# Fitting a minibinder to a HigA antidote protein

How can a small helical protein cover an oily surface bordered by charged groups without stranding those charges away from water? That was the problem posed by this site on a bacterial HigA family addiction module antidote protein. All structures and outcomes here were predicted by computation, and none was checked in the laboratory.

Target sequence: MELRERKPIHPGEVLSEDVLAELNMSGRQLADVLKVSPNRISEILRGRRAITADTALRLSRWLGTSPDFWLNLQQMYDLEVARMRAEETIEREVIPRVEAA

Starting binder, 78 residues: MKQEKLQKILSELAELMSSASPELKKLGEEFEKAYEKTKSPIILLMAFRVAYNYIYRPTDDAAEKLRDLLRRFKEVVQ

Structure prediction before any mutation:
């Protein structure tokens, strides 16, 4: 598979494939460790719920990453999905405000 | 030794990410900070997943570097 296809990744995929799988942990075990509902974790891992500031803080304390790391991943995902869905429409409908020279 | 090799691999990967976009430069810096703090190979797993999905249409040189870095990573952690 070539790298030319853009495929935005939800932070939940990173958490599922690169953290939980490596540690042999379930989503329920993660929820227990983070002290949050299993439903919150399940929805994040499925890519249906964003990582919020609260979740980023809990993940960072547990894993040793910064909260900004998880929030930046989420923002990048959100922006790329929005570009794929609407960029041409936005460019057509919204006219840039011309900067004064 | 193992940690030094992983640090070097991550540094090179972060460099590729830095040249790809400002957003990836920022993430690369965060990966390096996280690895410095934890020394966990999990950081590199995450970094490779991000790089492979977000470096859009790399040059042949950049693609070769990505594959070489991943090969070297797998050799270190086996």
């Amino acid at each position: 598979m070539e790298l030319r296809e853009r495929k935005p990744i939800h932070p939940g995929e990173v958490l599922s494939e690169d953290v939980l799988a490596e540690l042999n942990m379930s989503g329920r075990q993660l929820a227990d460790v983070l002290k949050v509902s299993p439903n919150r974790i399940s929805e994040i891992l499925r890519g249906r719920r964003a990582i919020t500031a609260d979740t980023a803080l809990r993940l960072s304390r547990w894993l040793g990453t910064s909260p900004d790391f998880w929030l930046n991943l989420q923002q990048m995902y959100d922006l790329e999905v929005a570009r794929m869905r609407a960029e041409e429409t936005i460019e057509r409908e919204v006219i840039p405000r011309v900067e004064a020279a | 030794m193992k940690q030094e090799k992983l640090q070097k691999i991550l540094s090179e990967l972060a460099e590729l990410m830095s040249s790809a976009s400002p957003e990836l430069k920022k993430l690369g810096e965060e990966f390096e900070k996280a690895y410095e703090k934890t020394k966990s190979p999990i950081i590199l797993l995450m970094a490779f997943r991000v790089a492979y999905n977000y470096i859009y249409r790399p040059t042949d040189d950049a693609a070769e570097k990505l594959r070489d870095l991943l090969r070297r990573f797998k050799e270190v952690v086996q």

The binder faced the target with its second and third helices. Each round mutated the best design so far and was judged against it.

## Round 1: E30A/I42L/V50P

On the binder's helix 2, Glu30 hydrogen-bonded to target Ser66 and touched Phe69. On helix 3, Ile42 lay against target Val19, Glu22 and Leu23, while Val50 grazed target Ile9 and Leu73.

Predicted binding was greatly reduced. Ala30 lost the hydrogen bond and Leu42 lost target Leu23. Pro50 touched target Leu73, but proline lacks a backbone NH and may have strained the helix.

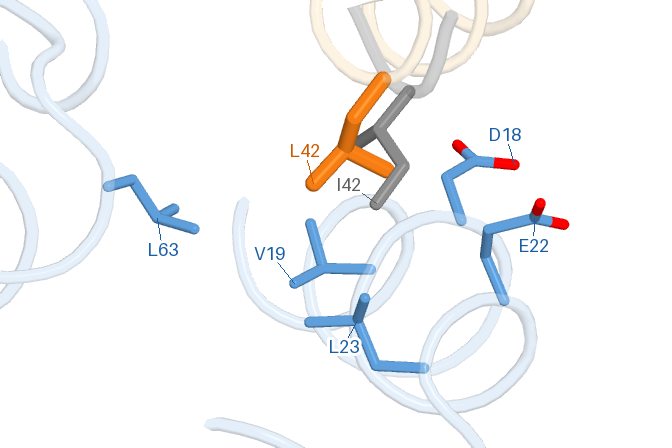
I42L near target Val19, Glu22 and Leu23, with the old side chain gray, the new one orange and target residues blue. These views use one predicted model apiece and draw its polar contacts as dashes; some don't hold up in repeat predictions, and the text doesn't count them.

## Round 2: E23V/T38Y/I43L/R49K

Binder Arg49 lay across target Ile9 and Val14 and formed salt bridges with Glu13 and Asp18. Thr38 touched target Gly64, while Glu23 and Ile43 brushed target Met76 and Thr65, respectively.

The set was expected to hurt badly. No reliable binding arrangement emerged, so contacts could not explain why.

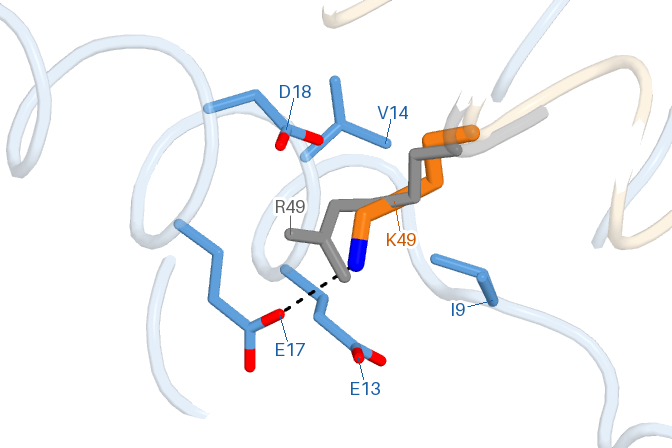
R49K beside target Glu13, Glu17 and Asp18.

## Round 3: F31R/N53D/A63L

Binder Phe31 rested on target Phe69, Asn53 met target Ile9, and Ala63 skimmed target Leu3.

These mutations were expected to reduce affinity sharply, and the binder's placement became uncertain. Putting charges beside hydrophobic target residues was a possible cause.

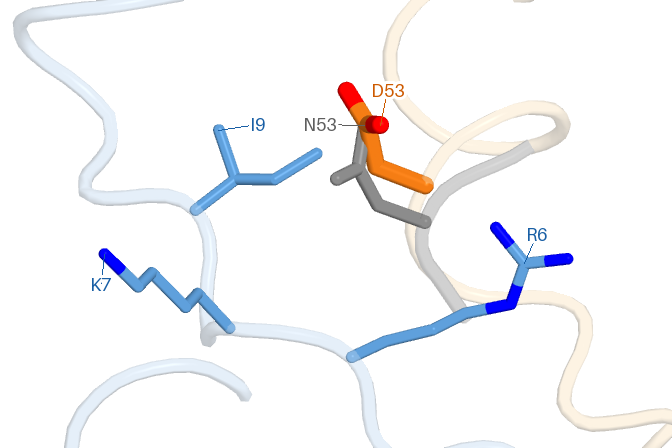
N53D near target Arg6, Lys7 and Ile9.

## Round 4: E23P/L27R/I42M

Binder Leu27 covered target Asn72, Leu73 and Met76. Glu23 just reached that methionine, and Ile42 sat against target Val19, Glu22 and Leu23.

Predicted binding fell steeply. Met42 kept its predecessor's partners, but Pro23 had no lasting contact and Arg27 lost target Leu73. A proline within a helix and a charge on an oily patch were both plausible liabilities.

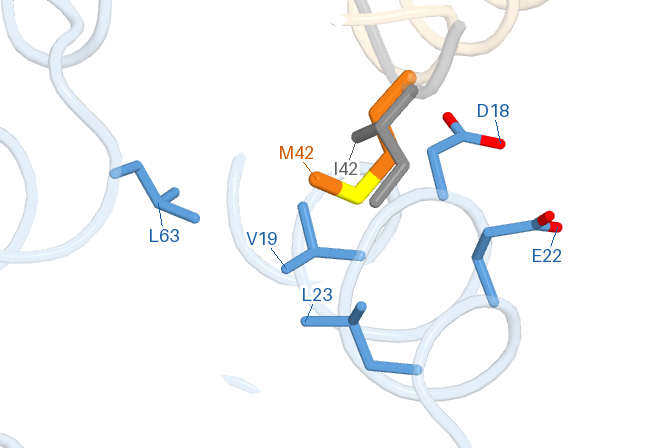
I42M against target Val19, Glu22 and Leu23.

## Round 5: R49K/V50L/N53M

All three binder positions lay near target Ile9, with Arg49 also pairing with target Glu13 and Asp18.

A large loss of affinity was predicted. Yet Lys49 kept those salt bridges and added target Glu17, Leu50 met target Leu73, and Met53 stayed on target Ile9. Binder Tyr54 lost target Pro8, but the contacts offered little explanation for so large a drop.

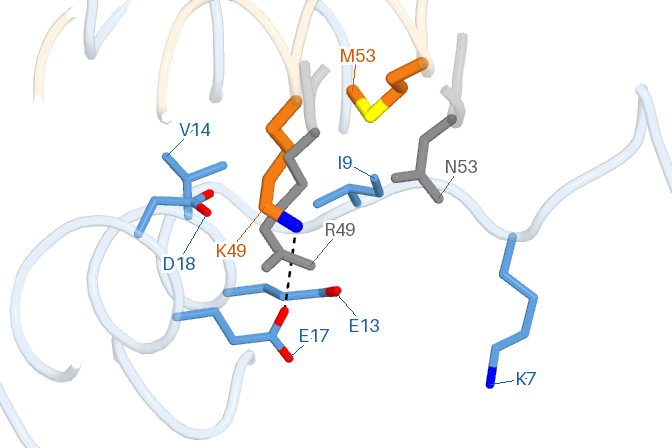
R49K/N53M with target Ile9, Glu13, Glu17 and Asp18.

## Round 6: E30T/I42K/R49K/N53D

Here the binder's Glu30 had bonded to target Ser66, Ile42 had covered target Val19 and Leu23, and Arg49 and Asn53 had shared target Ile9.

The combination was expected to hurt severely and gave no dependable complex. Burying a lysine at position 42 may have contributed.

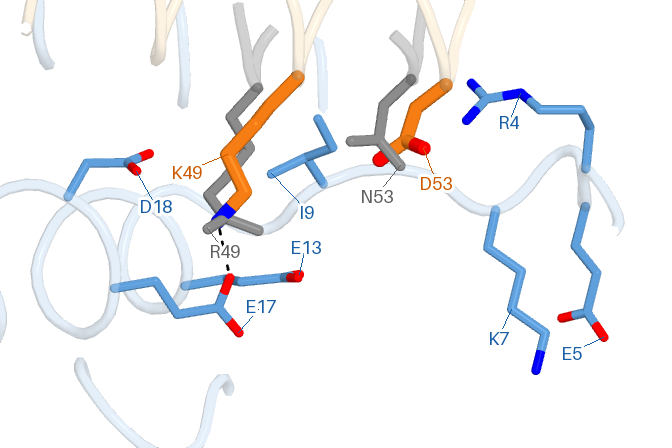
R49K/N53D near target Lys7, Ile9, Glu13 and Asp18.

## Round 7: F31S/R57G/P58E

Binder Phe31 leaned on target Phe69. In the loop after helix 3, Arg57 had no regular partner and Pro58 grazed target Leu3.

Predicted binding improved, and all three mutations were carried forward. Glu58 formed a salt bridge with target Arg6. Ser31 hardly reached target Phe69, but binder Leu27 now touched that ring. A more flexible, less positive loop may have suited the target's nearby arginines, though no mutation was tested alone.

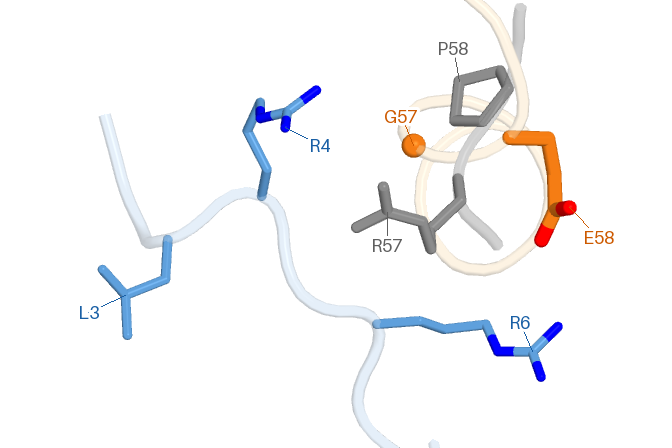
R57G/P58E beside target Leu3, Arg4 and Arg6.

## Round 8: L24Q/M46L/E58K

Binder Met46 nestled among target Val14, Val19, Leu63, Phe69 and Trp70. Leu24 touched target Met76, and Glu58 paired with target Arg6.

The changes were expected to reduce affinity greatly. The binder shifted, Gln24 and Lys58 disengaged, and Leu46 kept only the aromatic partners. Branched leucine probably lacked methionine's reach.

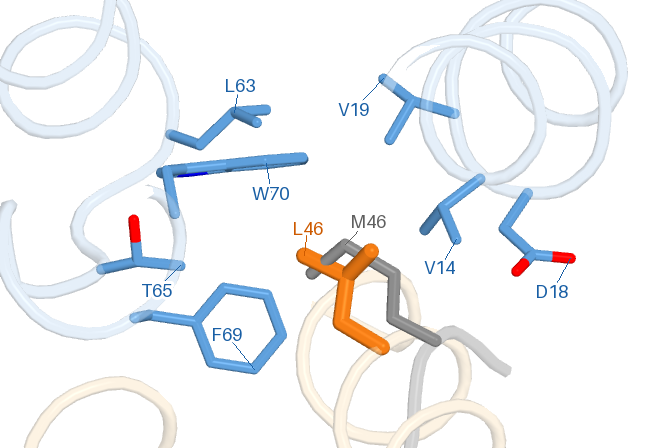
M46L among target Val14, Val19, Phe69 and Trp70.

## Round 9: E23L/S31W/R49Y/Y54D

Binder Tyr54 touched target Arg6, Ile9 and Met76 and hydrogen-bonded to Glu80. Arg49 bridged target Glu13 and Asp18, Glu23 met target Met76, and Ser31 brushed target Phe69.

Predicted binding was much reduced, with no trustworthy placement. Removing a positive charge from the acidic patch and a ring from the hydrophobic one likely contributed.

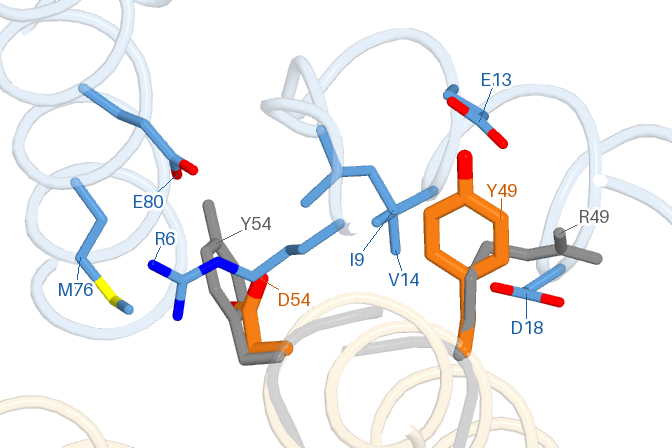
R49Y/Y54D overlaid on the earlier design's pose, with target Ile9, Asp18, Met76 and Glu80.

## Round 10: E30Q/L45R/G57H/D60E

Binder Glu30 bonded to target Ser66 but sat near the similarly charged Asp68. Leu45 lay on target Asp18 and Glu22, Gly57 skimmed target Arg4, and Asp60 had no stable contact.

Together they were expected to enhance affinity, and this became the best design so far. Gln30 hydrogen-bonded to the backbone of target Phe69, Arg45 formed a salt bridge with target Glu22, and His57 bonded to the backbone of target Arg4. Better charge matching and these bonds apparently outweighed the loss of binder Glu58's salt bridge.

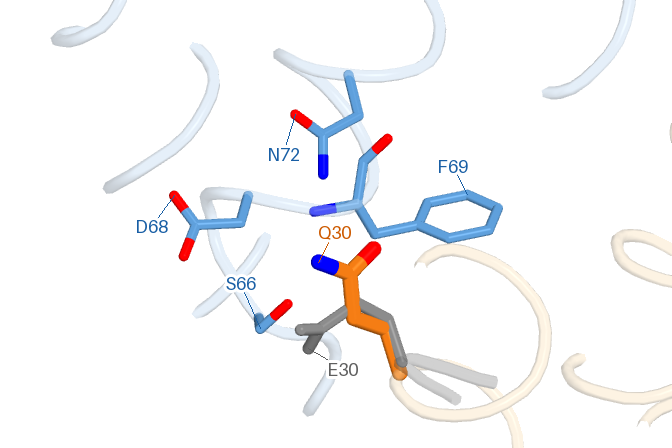
E30Q beside target Ser66, Asp68 and Phe69.

## Round 11: K37E/M46Y/F48R/Y54F

Binder Met46 occupied the hydrophobic pocket, and Tyr54 bonded to target Glu80. Lys37 and Phe48 lightly touched target Gly64 and Met1, respectively.

This variant was expected to hurt binding considerably and could not be placed reliably. Tyrosine may have been too bulky for the pocket.

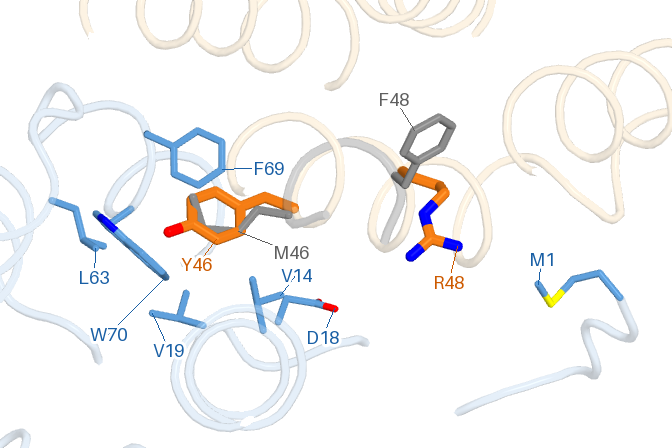
M46Y/F48R with target Met1, Val14, Phe69 and Trp70.

## Round 12: E23D

Binder Glu23, resting on target Met76, was shortened by one carbon.

Predicted binding was essentially unchanged, so Glu23 stayed. Aspartate kept the same charge and contact, suggesting that the extra length mattered little.

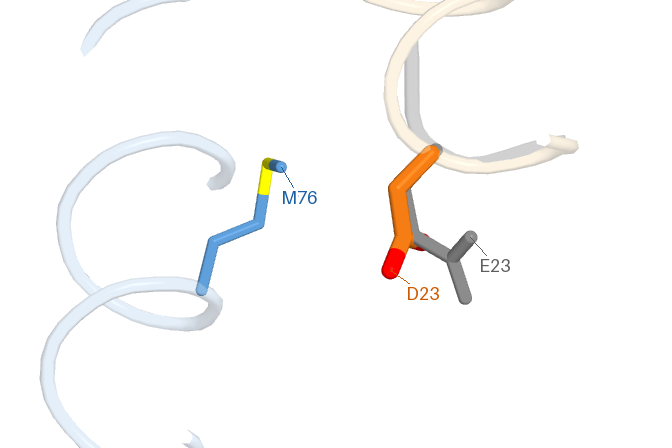
E23D next to target Met76.

## Round 13: Q30I

Binder Gln30 lay against target Asp68 and Phe69, bonding to the latter's backbone.

Isoleucine was expected to reduce affinity. It retained both neighbors but lost the hydrogen bond, so this single mutation pointed to a useful role for glutamine's amide.

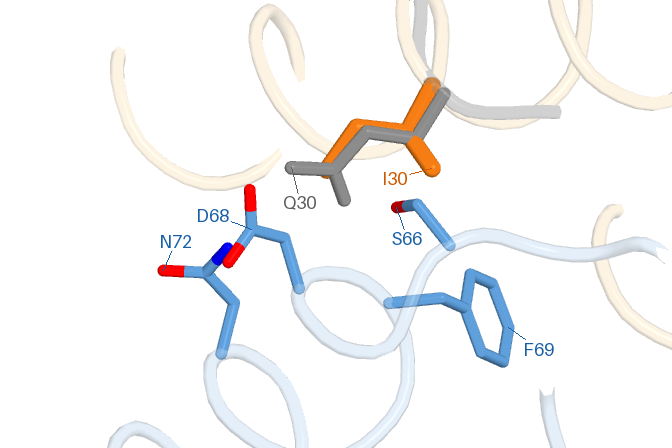
Q30I beside target Asp68 and Phe69.

## Round 14: R45V/Y52M/Y54F/Y56R

Binder Arg45 paired with target Glu22, Tyr52 and Tyr56 both touched target Leu3, and Tyr54 bonded to target Glu80.

Predicted affinity dropped sharply. Val45 lost the salt bridge, Met52 and Arg56 had no persistent partners, and Phe54 kept its hydrophobic contacts without the hydrogen bond. Several losses probably added up.

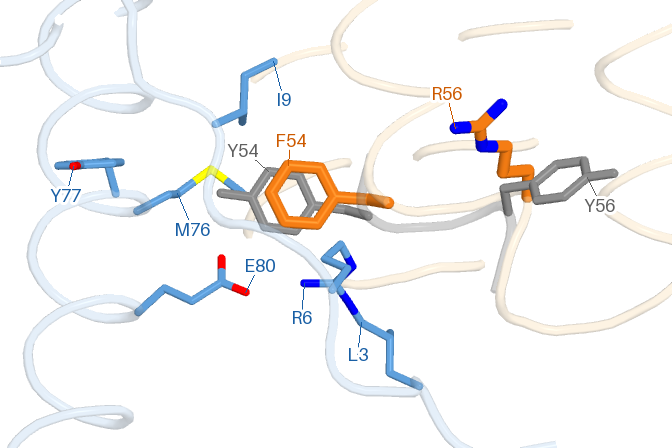
Y54F/Y56R near target Leu3, Ile9, Met76 and Glu80.

## Round 15: K37Q/R45Y/M46W/N53D

Binder Lys37 grazed target Gly64, Arg45 held target Glu22, Met46 filled the pocket, and Asn53 met target Ile9.

Predicted binding was strongly reduced, leaving the complex poorly defined. Tryptophan may have crowded the pocket, and tyrosine could not replace arginine's charge.

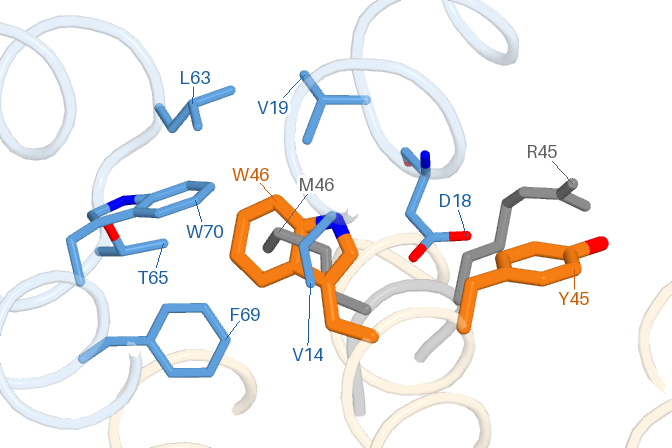
M46W/R45Y with target Asp18, Val19, Phe69 and Trp70.

## Round 16: Q30L/M46T/Y52M/N53Q

Binder Gln30 and Met46 both contacted target Phe69, while Tyr52 covered target Met1 and Leu3, and Asn53 touched target Ile9.

The mutations were expected to hurt substantially. Thr46 bonded to target Asp18 and Gln53 to the backbone of target Lys7. However, Thr46 lost target Val19 and Trp70, Leu30 lacked the backbone bond, and Met52 disengaged. The new hydrogen bonds seemingly could not repay those losses.

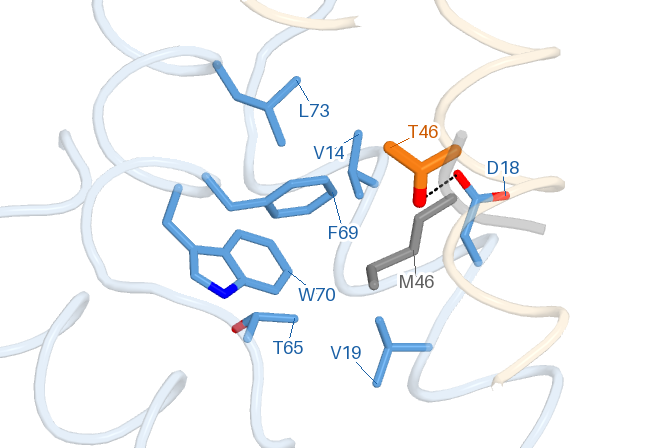
M46T among target Val14, Asp18, Phe69 and Leu73.

## Round 17: N53A

Binder Asn53, late in helix 3, rested on target Ile9.

Alanine was expected to help, and it was kept. Ala53 still touched Ile9 and made backbone-to-backbone hydrogen bonds with target Arg4 and Lys7. Binder Arg49 gained a bond to the backbone of target Glu2 but lost its salt bridge to Glu13, and Tyr54 lost its bond to target Glu80. The smaller side chain probably let the target's N-terminal loop settle closer.

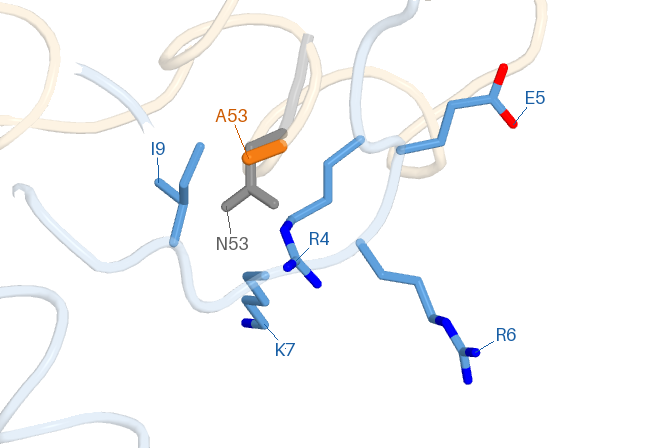
N53A beside target Arg4, Lys7 and Ile9.

## Round 18: F48L/A53Y/H57K

Binder Ala53 held the target's N-terminal loop, His57 bonded to the backbone of target Glu5, and Phe48 brushed target Met1 and Leu3.

Predicted binding was reduced. Tyr53 gained a hydrogen bond to target Glu80, but the backbone bonds from binder positions 49, 53 and 57 disappeared, and Leu48 made no lasting contact. The large ring may have displaced the loop.

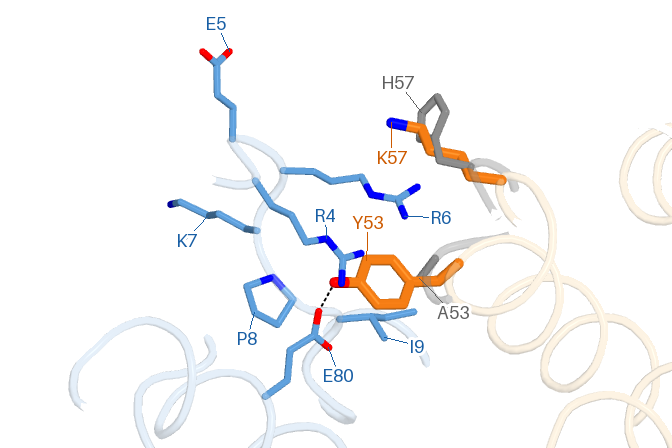
A53Y/H57K near target Arg4, Glu5, Arg6 and Glu80.

## Round 19: E32L/Y52F/Y56M/E58K

Binder Tyr52 touched target Leu3 and Tyr56 touched target Glu5, while Glu32 and Glu58 had no consistent partners.

The set left predicted binding about the same and was not adopted. Phe52 and Met56 preserved the old contacts, which likely explained the tolerance.

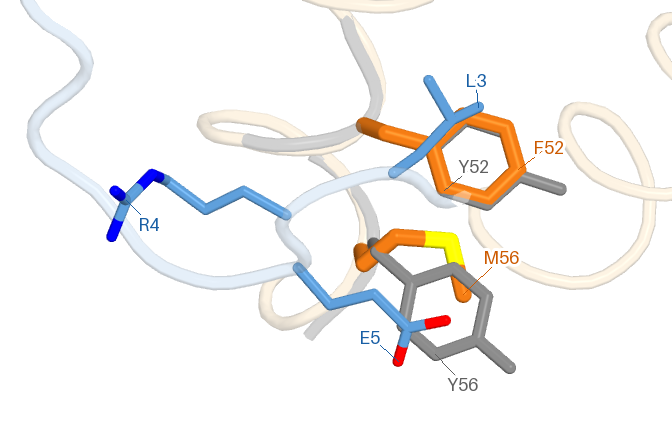
Y52F/Y56M with target Leu3, Arg4 and Glu5.

## The resulting design

The overall best came from round 17 and carried E30Q/F31S/L45R/N53A/R57H/P58E/D60E. Its predicted binding was greatly improved over the start, with a confidently modelled interface.

Final sequence: MKQEKLQKILSELAELMSSASPELKKLGEQSEKAYEKTKSPIILRMAFRVAYAYIYHETEDAAEKLRDLLRRFKEVVQ

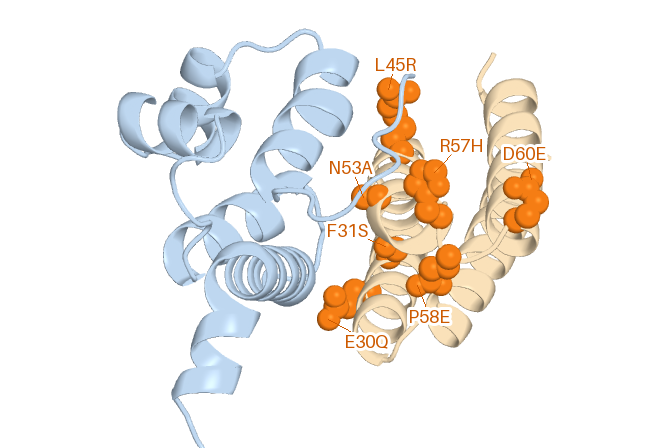
The whole final complex, with the target pale blue, the binder pale orange and side chains that differ from the start as orange spheres.

## What this target asked of a binder

At the hydrophobic center, the predictions favored a long, flexible Met46 against target Val14, Val19, Phe69 and Trp70, flanked by binder Leu24, Leu27, Ile42 and Tyr54. Along the acidic edge, they favored Arg45 and Arg49, facing target Glu22 and Asp18. Every variant that replaced one of these residues fared much worse, although each carried other mutations too.

Single mutations gave the clearest lessons: the models preferred hydrogen-bonding glutamine to isoleucine at binder position 30, and small alanine to asparagine at 53, beside the target loop that binder His57 also held. Positions 23, 52 and 56 tolerated replacements that preserved their contacts.

Less certainly, the predictions argued against prolines in the interface helices, charges on hydrophobic patches, branched or aromatic residues at 46, lysine at 49, and aspartate or bulky side chains at 53.